User: The target is a RelE/ParE family toxin of a type II toxin-antitoxin system from Alphaproteobacteria.

Target sequence: MPEPELAFQVAFFATPNGNKPAWEFLKLLDKEDRSRVGFDLKRVQIGFPVGMPLCRPFGDGLYELRCSLPSKREARLLFFVFEDTLIIVSGFIKKTQKTPEQELQKARERKKEFLSNTSKE

Starting nanobody, numbered sequentially: EVQLVESGGGLVQAGGSLRLSCAASGFTLSGSSTTWYRQAPGKEREWVAAIGSRGFPNYADSVKGRFTISRDNSKNTVYLQMNSLKPEDTAVYYCNVKRRYRGGGSDNYWGQGTQVTVSS

This is the structural model for those sequences.
């Protein structure tokens, strides 16, 4: 019998038009910053559930991956778990002490949209 | 031989409860992701709830708060506890199990379905 795959998969949320907001965010990062996000995301894939400082829970199954980038910026990826996959719904650079409520609300709407599209299938 | 057998369906009045079972033989559910789907006559199959191999559940909006998915590894069975049932929950319910393997490849198994009928 082949061995089961135990690590989480990663997928990026897509809008109905096929746009992937979190993927587009990652593409805007330079190579070093993007590589660091990839490394931190891999840690979550292998070790989830993971707590602070790497992941912050927000309730209702939503989490934040927290990356300190080589460029001295702080990246955030919001995600939820579906089956055995981390679904990345948004990404942004923490620029100020602006509250995460707007990004959190957007992520909640994307989670709902994702599950609604799964229900259609 | 791999088999999935759904059971626990039946006729129930609105507001009532049922517990569906998806029992697996020929493999273990603990390394697998299990999903319940339902299909009403003349409609496309609808995703209802899923539980990952590590026990993370998700629910469709239409059932969230009323249905609970769970797994009992000792009985190699996944359950769907359905409370506060509504006539629109009437459907054949199907169990689907997915397994992913290192190095690639996956298996996808389906049960035969169990009928749930909710009278008003």
């Amino acid at each position: 019998m082949p061995e089961p795959e135990l690590a989480f998969q990663v997928a990026f949320f897509a809008t109905p038009n096929g746009n992937k907001p979190a993927w587009e965010f990652l593409k805007l990062l330079d190579k070093e910053d993007r590589s660091r996000v990839g490394f931190d995301l891999k840690r979550v894939q292998i070790g989830f559930p993971v707590g602070m400082p790497l992941c912050r829970p927000f309730g209702d199954g939503l989490y934040e991956l927290r990356c300190s980038l080589p460029s001295k910026r702080e990246a955030r990826l919001l995600f939820f778990v579906f089956e055995d996959t981390l679904i990345i719904v948004s990404g942004f650079i923490k620029k100020t002490q602006k509250t995460p409520e707007q990004e959190l609300q957007k992520a909640r709407e994307r989670k709902k949209e994702f599950l609604s599209n799964t229900s259609k299938e | 031989e791999v088999q999935l057998v759904e059971s626990g369906g039946g006729l129930v009045q609105a507001g009532g409860s049922l517990r569906l079972s998806c029992a697996a033989s020929g493999f273990t559910l603990s390394g697998s992701s299990t999903t319940w789907y339902r299909q009403a006559p003349g409609k496309e199959r609808e995703w209802v709830a899923a539980i990952g191999s590590r026990g993370f559940p998700n629910y469709a909006d239409s059932v969230k708060g009323r249905f609970t998915i769970s797994r009992d590894n000792s009985k190699n069975t996944v359950y769907l506890q359905m409370n506060s049932l509504k006539p629109e929950d009437t459907a054949v319910y199907y169990c689907n199990v997915k397994r992913r393997y290192r190095g690639g490849g996956s298996d996808n198994y389906w049960g035969q379905g169990t009928q749930v009928t909710v009278s008003s």

Advisor: All structures and binding effects here come from computation, not measurement.

User: The first round changes the binder's CDR2: G to S at position 52 and R to N at 54. G52 grazes target E83 and D84; R54 packs on F8 and hydrogen-bonds to the L6 and F48 backbones. What does this do to the strength of the complex?

Advisor: It is predicted to strengthen it, so this becomes the reference. S52 reaches target F8, while N54 keeps F8 and F48 but releases L6. The added packing may help, though neither substitution can be credited alone.

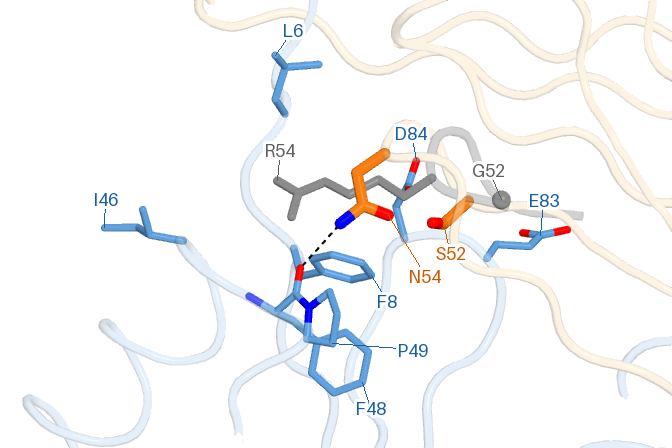
Positions 52 and 54 go to S and N near target F8, F48 and E83, with old side chains gray, new ones orange and target residues blue. Only one of the repeated predictions is pictured each time, with dashes for its possible hydrogen bonds; a bond that most other predictions lack is treated as absent in the text.

User: Next come S to N at position 33, in CDR1, and S to A at 53, in CDR2. S33 packs on target E83, and S53 hydrogen-bonds to D84. Is affinity intact?

Advisor: No, predicted affinity drops sharply, and no reliable pose emerges. Asparagine may crowd E83, or alanine may lose a hydrogen bond without adding packing.

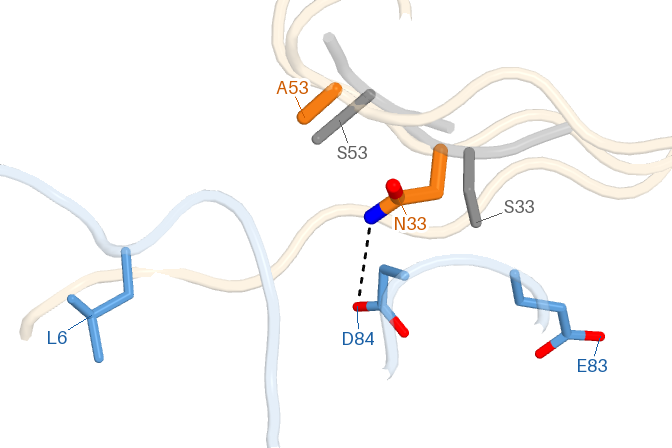
S to N at 33 and S to A at 53, near target L6, E83 and D84.

User: Should S to V at position 33, with R to M at 99 in CDR3, go into affinity maturation? S33 rests on target E83, and R99 brushes P4.

Advisor: No; the pair is predicted to undermine binding. V33 packs on target E83 and D84, and M99 finds no lasting contact. Despite new contacts with E83, binder S53 loses its bonds to D84, a possible cause.

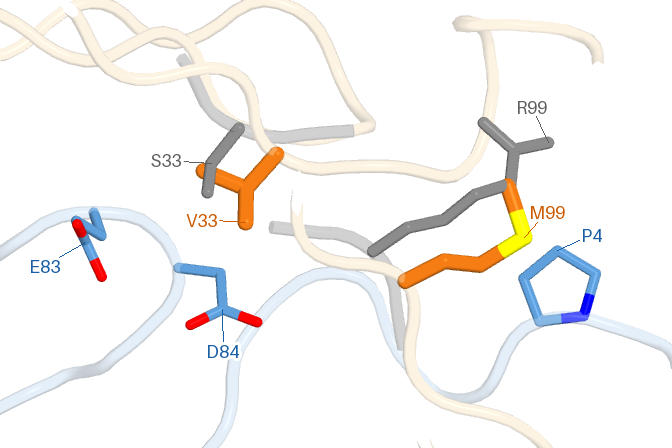
S to V at 33 and R to M at 99, near target P4, E83 and D84.

User: In CDR3, K98 forms a salt bridge with target E83. R100 pairs backbones with E5, packs on E5 and Q9, and bonds to A7's backbone. What are K to T at position 98 and R to Y at 100 likely to do?

Advisor: Likely diminish binding greatly, with the pose left uncertain. Both remove a positive charge facing an acidic surface, which may be the trouble.

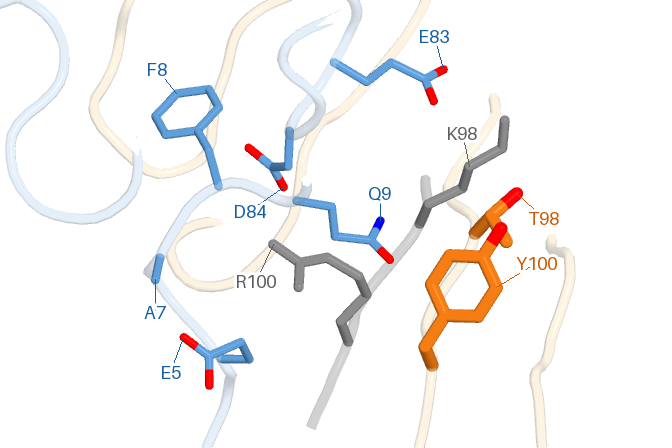
K to T at 98 and R to Y at 100, overlaid on the reference pose near target E5, Q9 and E83.

User: Following R to K at position 100 and Y to F at 101, how does the binder compare? R100 holds target E5, A7 and Q9, and Y101 packs on P2.

Advisor: It is predicted to bind worse than the reference. K100 retains only target Q9, and F101 has no stable partner. Charge alone seems insufficient, perhaps because lysine lacks arginine's branched hydrogen-bonding tip, but the lost hydroxyl at 101 could also matter.

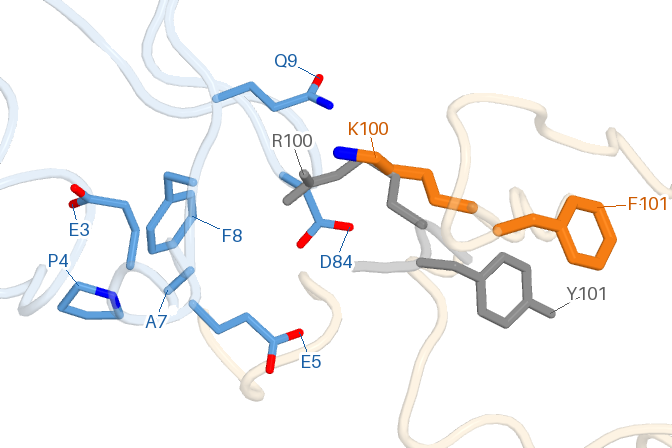
R to K at 100 and Y to F at 101, near target E5, A7 and Q9.

User: R99 only skims target P4. After R to H at position 99, does binding go down?

Advisor: Yes, predicted binding goes down. H99 makes no lasting contact, and neighboring R100 lets go of target E5 and A7. R99 may therefore help shape the loop.

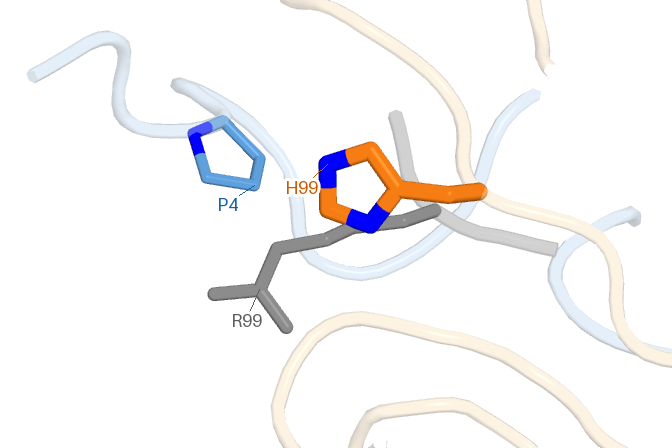
R to H at 99, beside target P4.

User: What do G to A at position 31, in CDR1, and R to G at 100 do to the complex? G31 grazes target P4 and L6; R100 holds E5, A7 and Q9.

Advisor: They weaken it in the model. Neither new residue engages the target steadily, and binder Y101 and R102 lose their grip on target P2, E3 and E5. A flexible glycine may loosen CDR3.

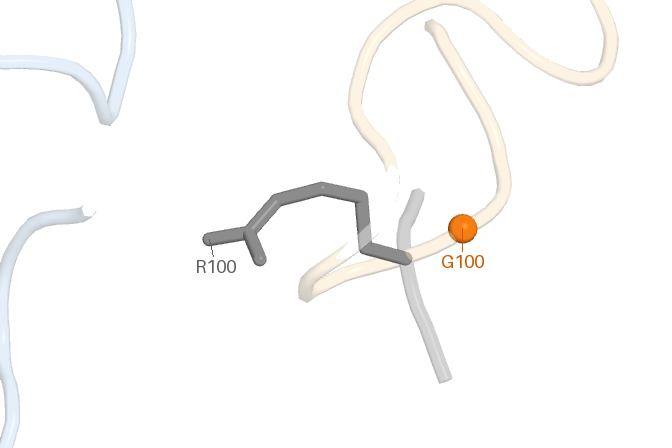
R to G at 100, with the reference overlaid on the new pose and no target residue within drawing range.

User: S53 hydrogen-bonds to target D84, including through its backbone. Does S to H at position 53 leave affinity intact?

Advisor: Predicted affinity actually increases, making this the reference. H53 keeps both bonds, adds one to target L6's backbone, and packs on L6, F8 and D84. The ring probably fills space that serine leaves empty.

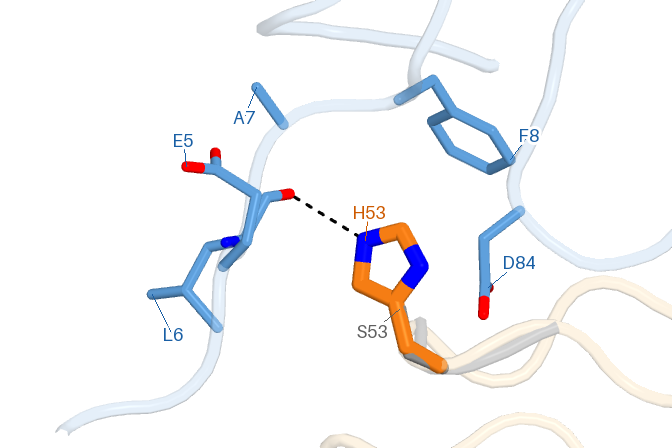
S to H at 53, near target L6, F8 and D84.

User: Should N to Y at position 54 and R to N at 100 go forward? N54 contacts target F8 and F48's backbone, while R100 holds E5 and Q9.

Advisor: No; they seem to undermine predicted binding severely, leaving no trustworthy pose. Asparagine may be too short at 100, and tyrosine may fit poorly at 54.

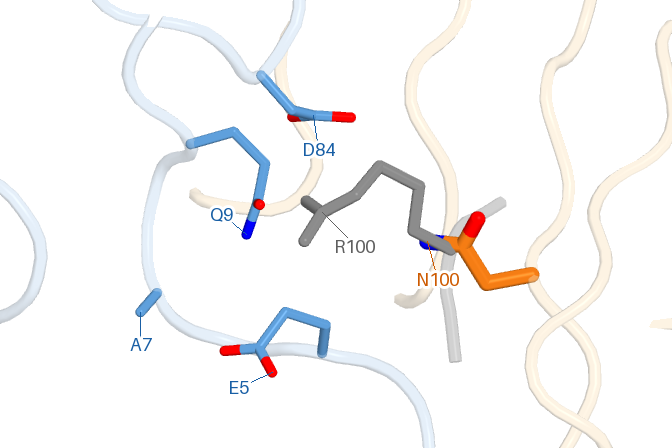
R to N at 100, overlaid on the reference pose near target E5 and Q9.

User: In CDR2, F56 packs on target F48 and P49, and N58 bonds to V81's backbone. What are F to M at position 56 and N to G at 58 likely to do?

Advisor: Likely diminish binding greatly; the model finds no convincing pose. Losing a flat ring against hydrophobic residues, or an amide against the backbone, could each contribute.

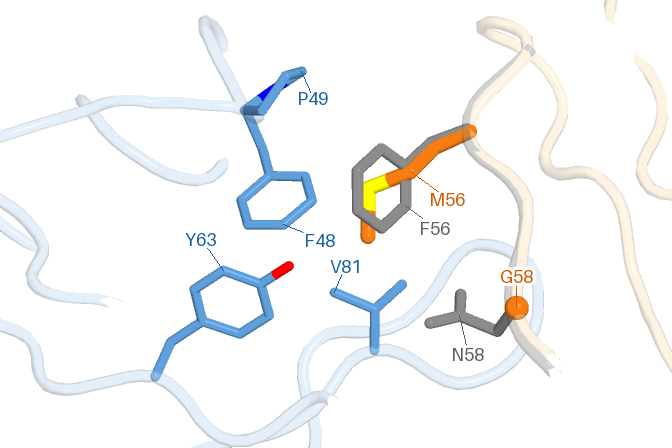
F to M at 56 and N to G at 58, overlaid on the reference pose near target F48, P49 and V81.

User: L29, in CDR1, has no steady target contact. Following L to S at position 29, how does the binder compare?

Advisor: It is expected to bind comparably, and the reference stays. S29 also makes no lasting contact, so its chemistry probably matters little here.

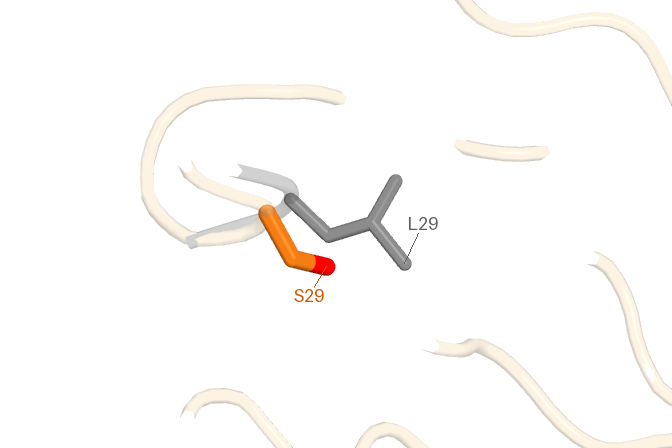
L to S at 29, with no target residue within drawing range.

User: R100 holds target E5 and Q9. After R to Y at position 100 alone, does binding go down?

Advisor: Yes, steeply, in the prediction. Y100 packs on target Q9 and D84 and bonds to D84, but E5 is released and binder R102 loses its backbone pairing with E3. The new contacts apparently cannot replace that hold on the target's N-terminal stretch.

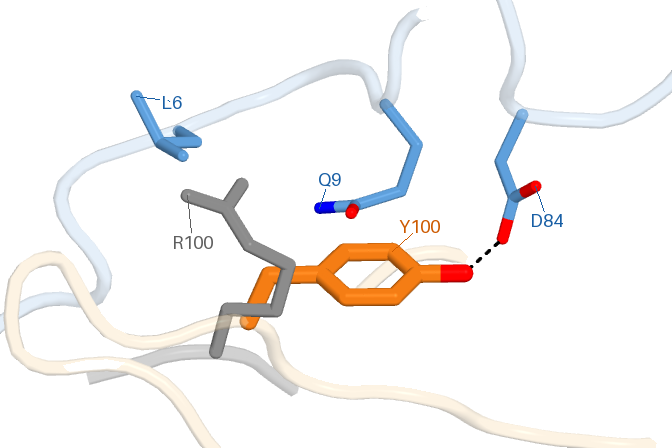
R to Y at 100 near target L6, Q9 and D84, with the reference overlaid on the new pose.

User: S33 touches target E83 and bonds to D84; F56 lies on F48 and P49. What do S to E at position 33 and F to Y at 56 do to the complex?

Advisor: They are predicted to weaken it greatly, with no dependable pose. Glutamate may be repelled by the acidic pair, and tyrosine's hydroxyl may not suit the hydrophobic patch.

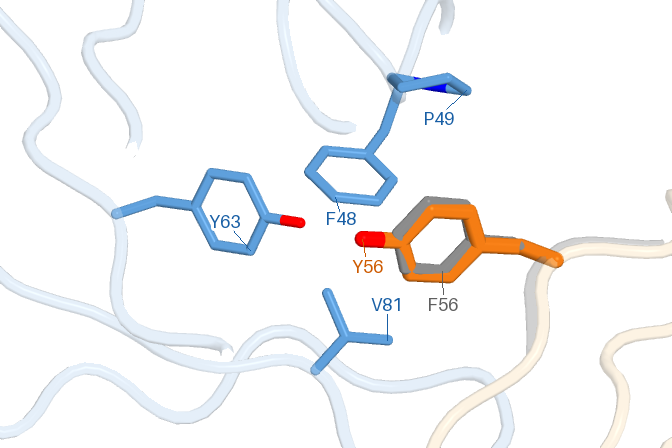
F to Y at 56, overlaid on the reference pose near target F48, P49 and Y63.

User: Starting from those same contacts, do S to N at position 33 and F to I at 56 leave affinity intact?

Advisor: No, computed affinity falls sharply, and the pose is again unresolved. Position 33 may be short of room, or branched isoleucine may pack less well than a ring.

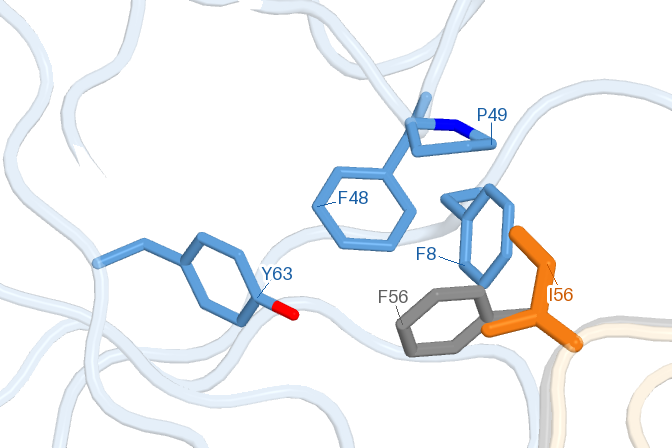
F to I at 56, overlaid on the reference pose near target F8, F48 and P49.

User: Should H to F at position 53 and N to Q at 58 go forward? H53 packs on target L6, F8 and D84, bonding to L6 and D84; N58 bonds to V81's backbone.

Advisor: Yes; together they boost predicted binding and become the reference. F53 gives up the side-chain bonds but keeps its backbone bond to target D84 and extends its packing to A7. Q58 packs on V81 and F82 and bonds to E83's backbone. Broader packing plausibly outweighs the lost bonds.

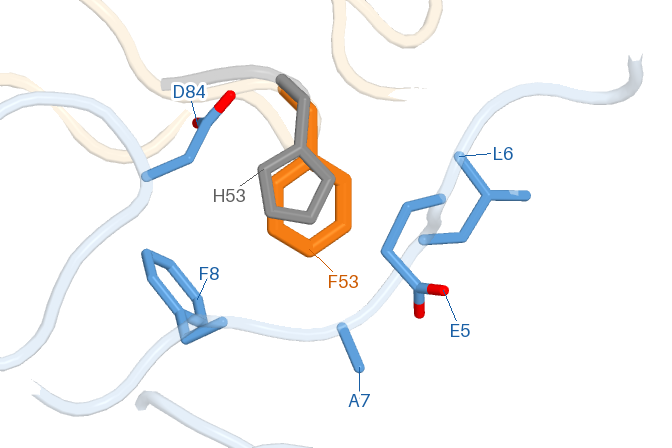
H to F at 53, near target L6, A7, F8 and D84.

User: What are N to V at position 54 and Q to Y at 58 likely to do? N54 packs on target F8 and Q58 on V81 and F82, and they bond to the F48 and E83 backbones, respectively.

Advisor: Likely diminish binding greatly. Both keep their packing but lose those bonds, and binder S52 and F53 lose bonds to target E83 and D84. The amides may help seat CDR2.

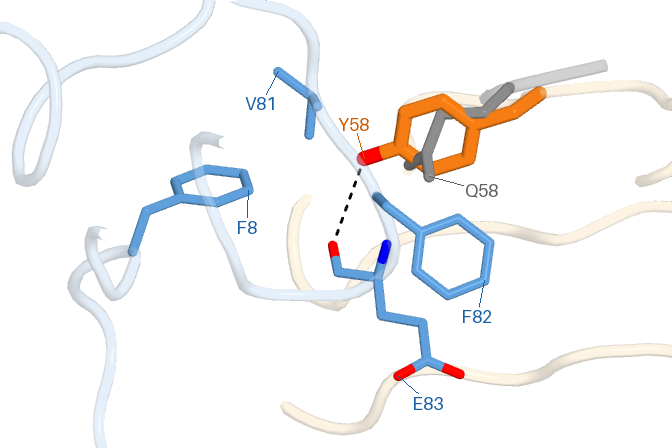
Q to Y at 58, near target V81, F82 and E83.

User: F56 now packs on target F48, P49, Y63 and V81, while R99 brushes P4. Following F to L at position 56 and R to W at 99, how does the binder compare?

Advisor: It is predicted to bind worse than the reference. L56 retains only target F48 and V81. W99 gains M1, P2 and P4, but binder R102 stops packing on E5. The gains apparently fail to offset these losses.

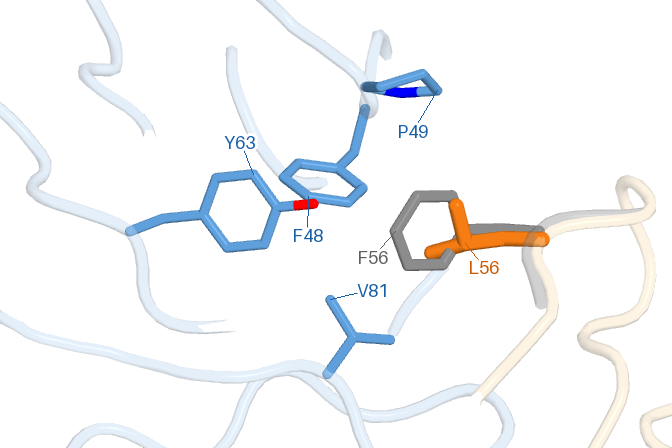
F to L at 56, near target F48, P49, Y63 and V81.

User: Which design comes out best?

Advisor: The one carrying S52, F53, N54 and Q58, which has a confidently modelled interface and far better predicted binding than the start: EVQLVESGGGLVQAGGSLRLSCAASGFTLSGSSTTWYRQAPGKEREWVAAISFNGFPQYADSVKGRFTISRDNSKNTVYLQMNSLKPEDTAVYYCNVKRRYRGGGSDNYWGQGTQVTVSS

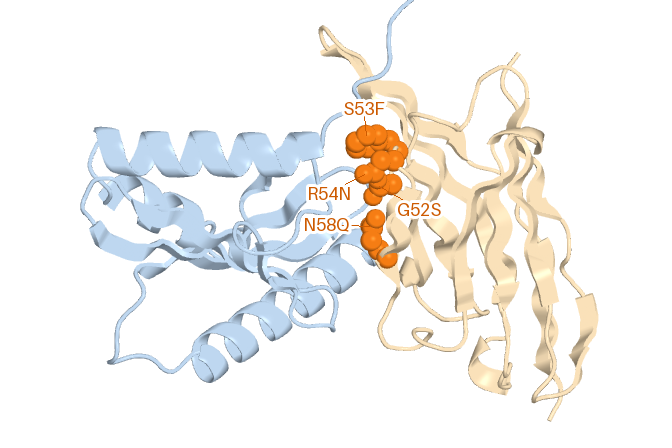
The final complex, with the target pale blue, the binder pale orange and the changed side chains as orange spheres.

User: What does this target want from a binder?

Advisor: The predictions favor a ring at binder position 53 against target L6, F8 and D84, and phenylalanine at 56 against F48, P49, Y63 and V81. Around these, they favor serine at 52 and amides at 54 and 58 that bond to the target's backbone.

In CDR3, they favor K98 paired with target E83, and R100 holding the N-terminal stretch alongside Y101 and R102, apparently supported by R99.

They disfavor replacing R99, R100 or F56, and larger or acidic residues at 33, beside target E83 and D84. Most of these preferences rest on paired substitutions; only the effects at 53, 99 and 100, and the tolerance at 29, are seen in isolation.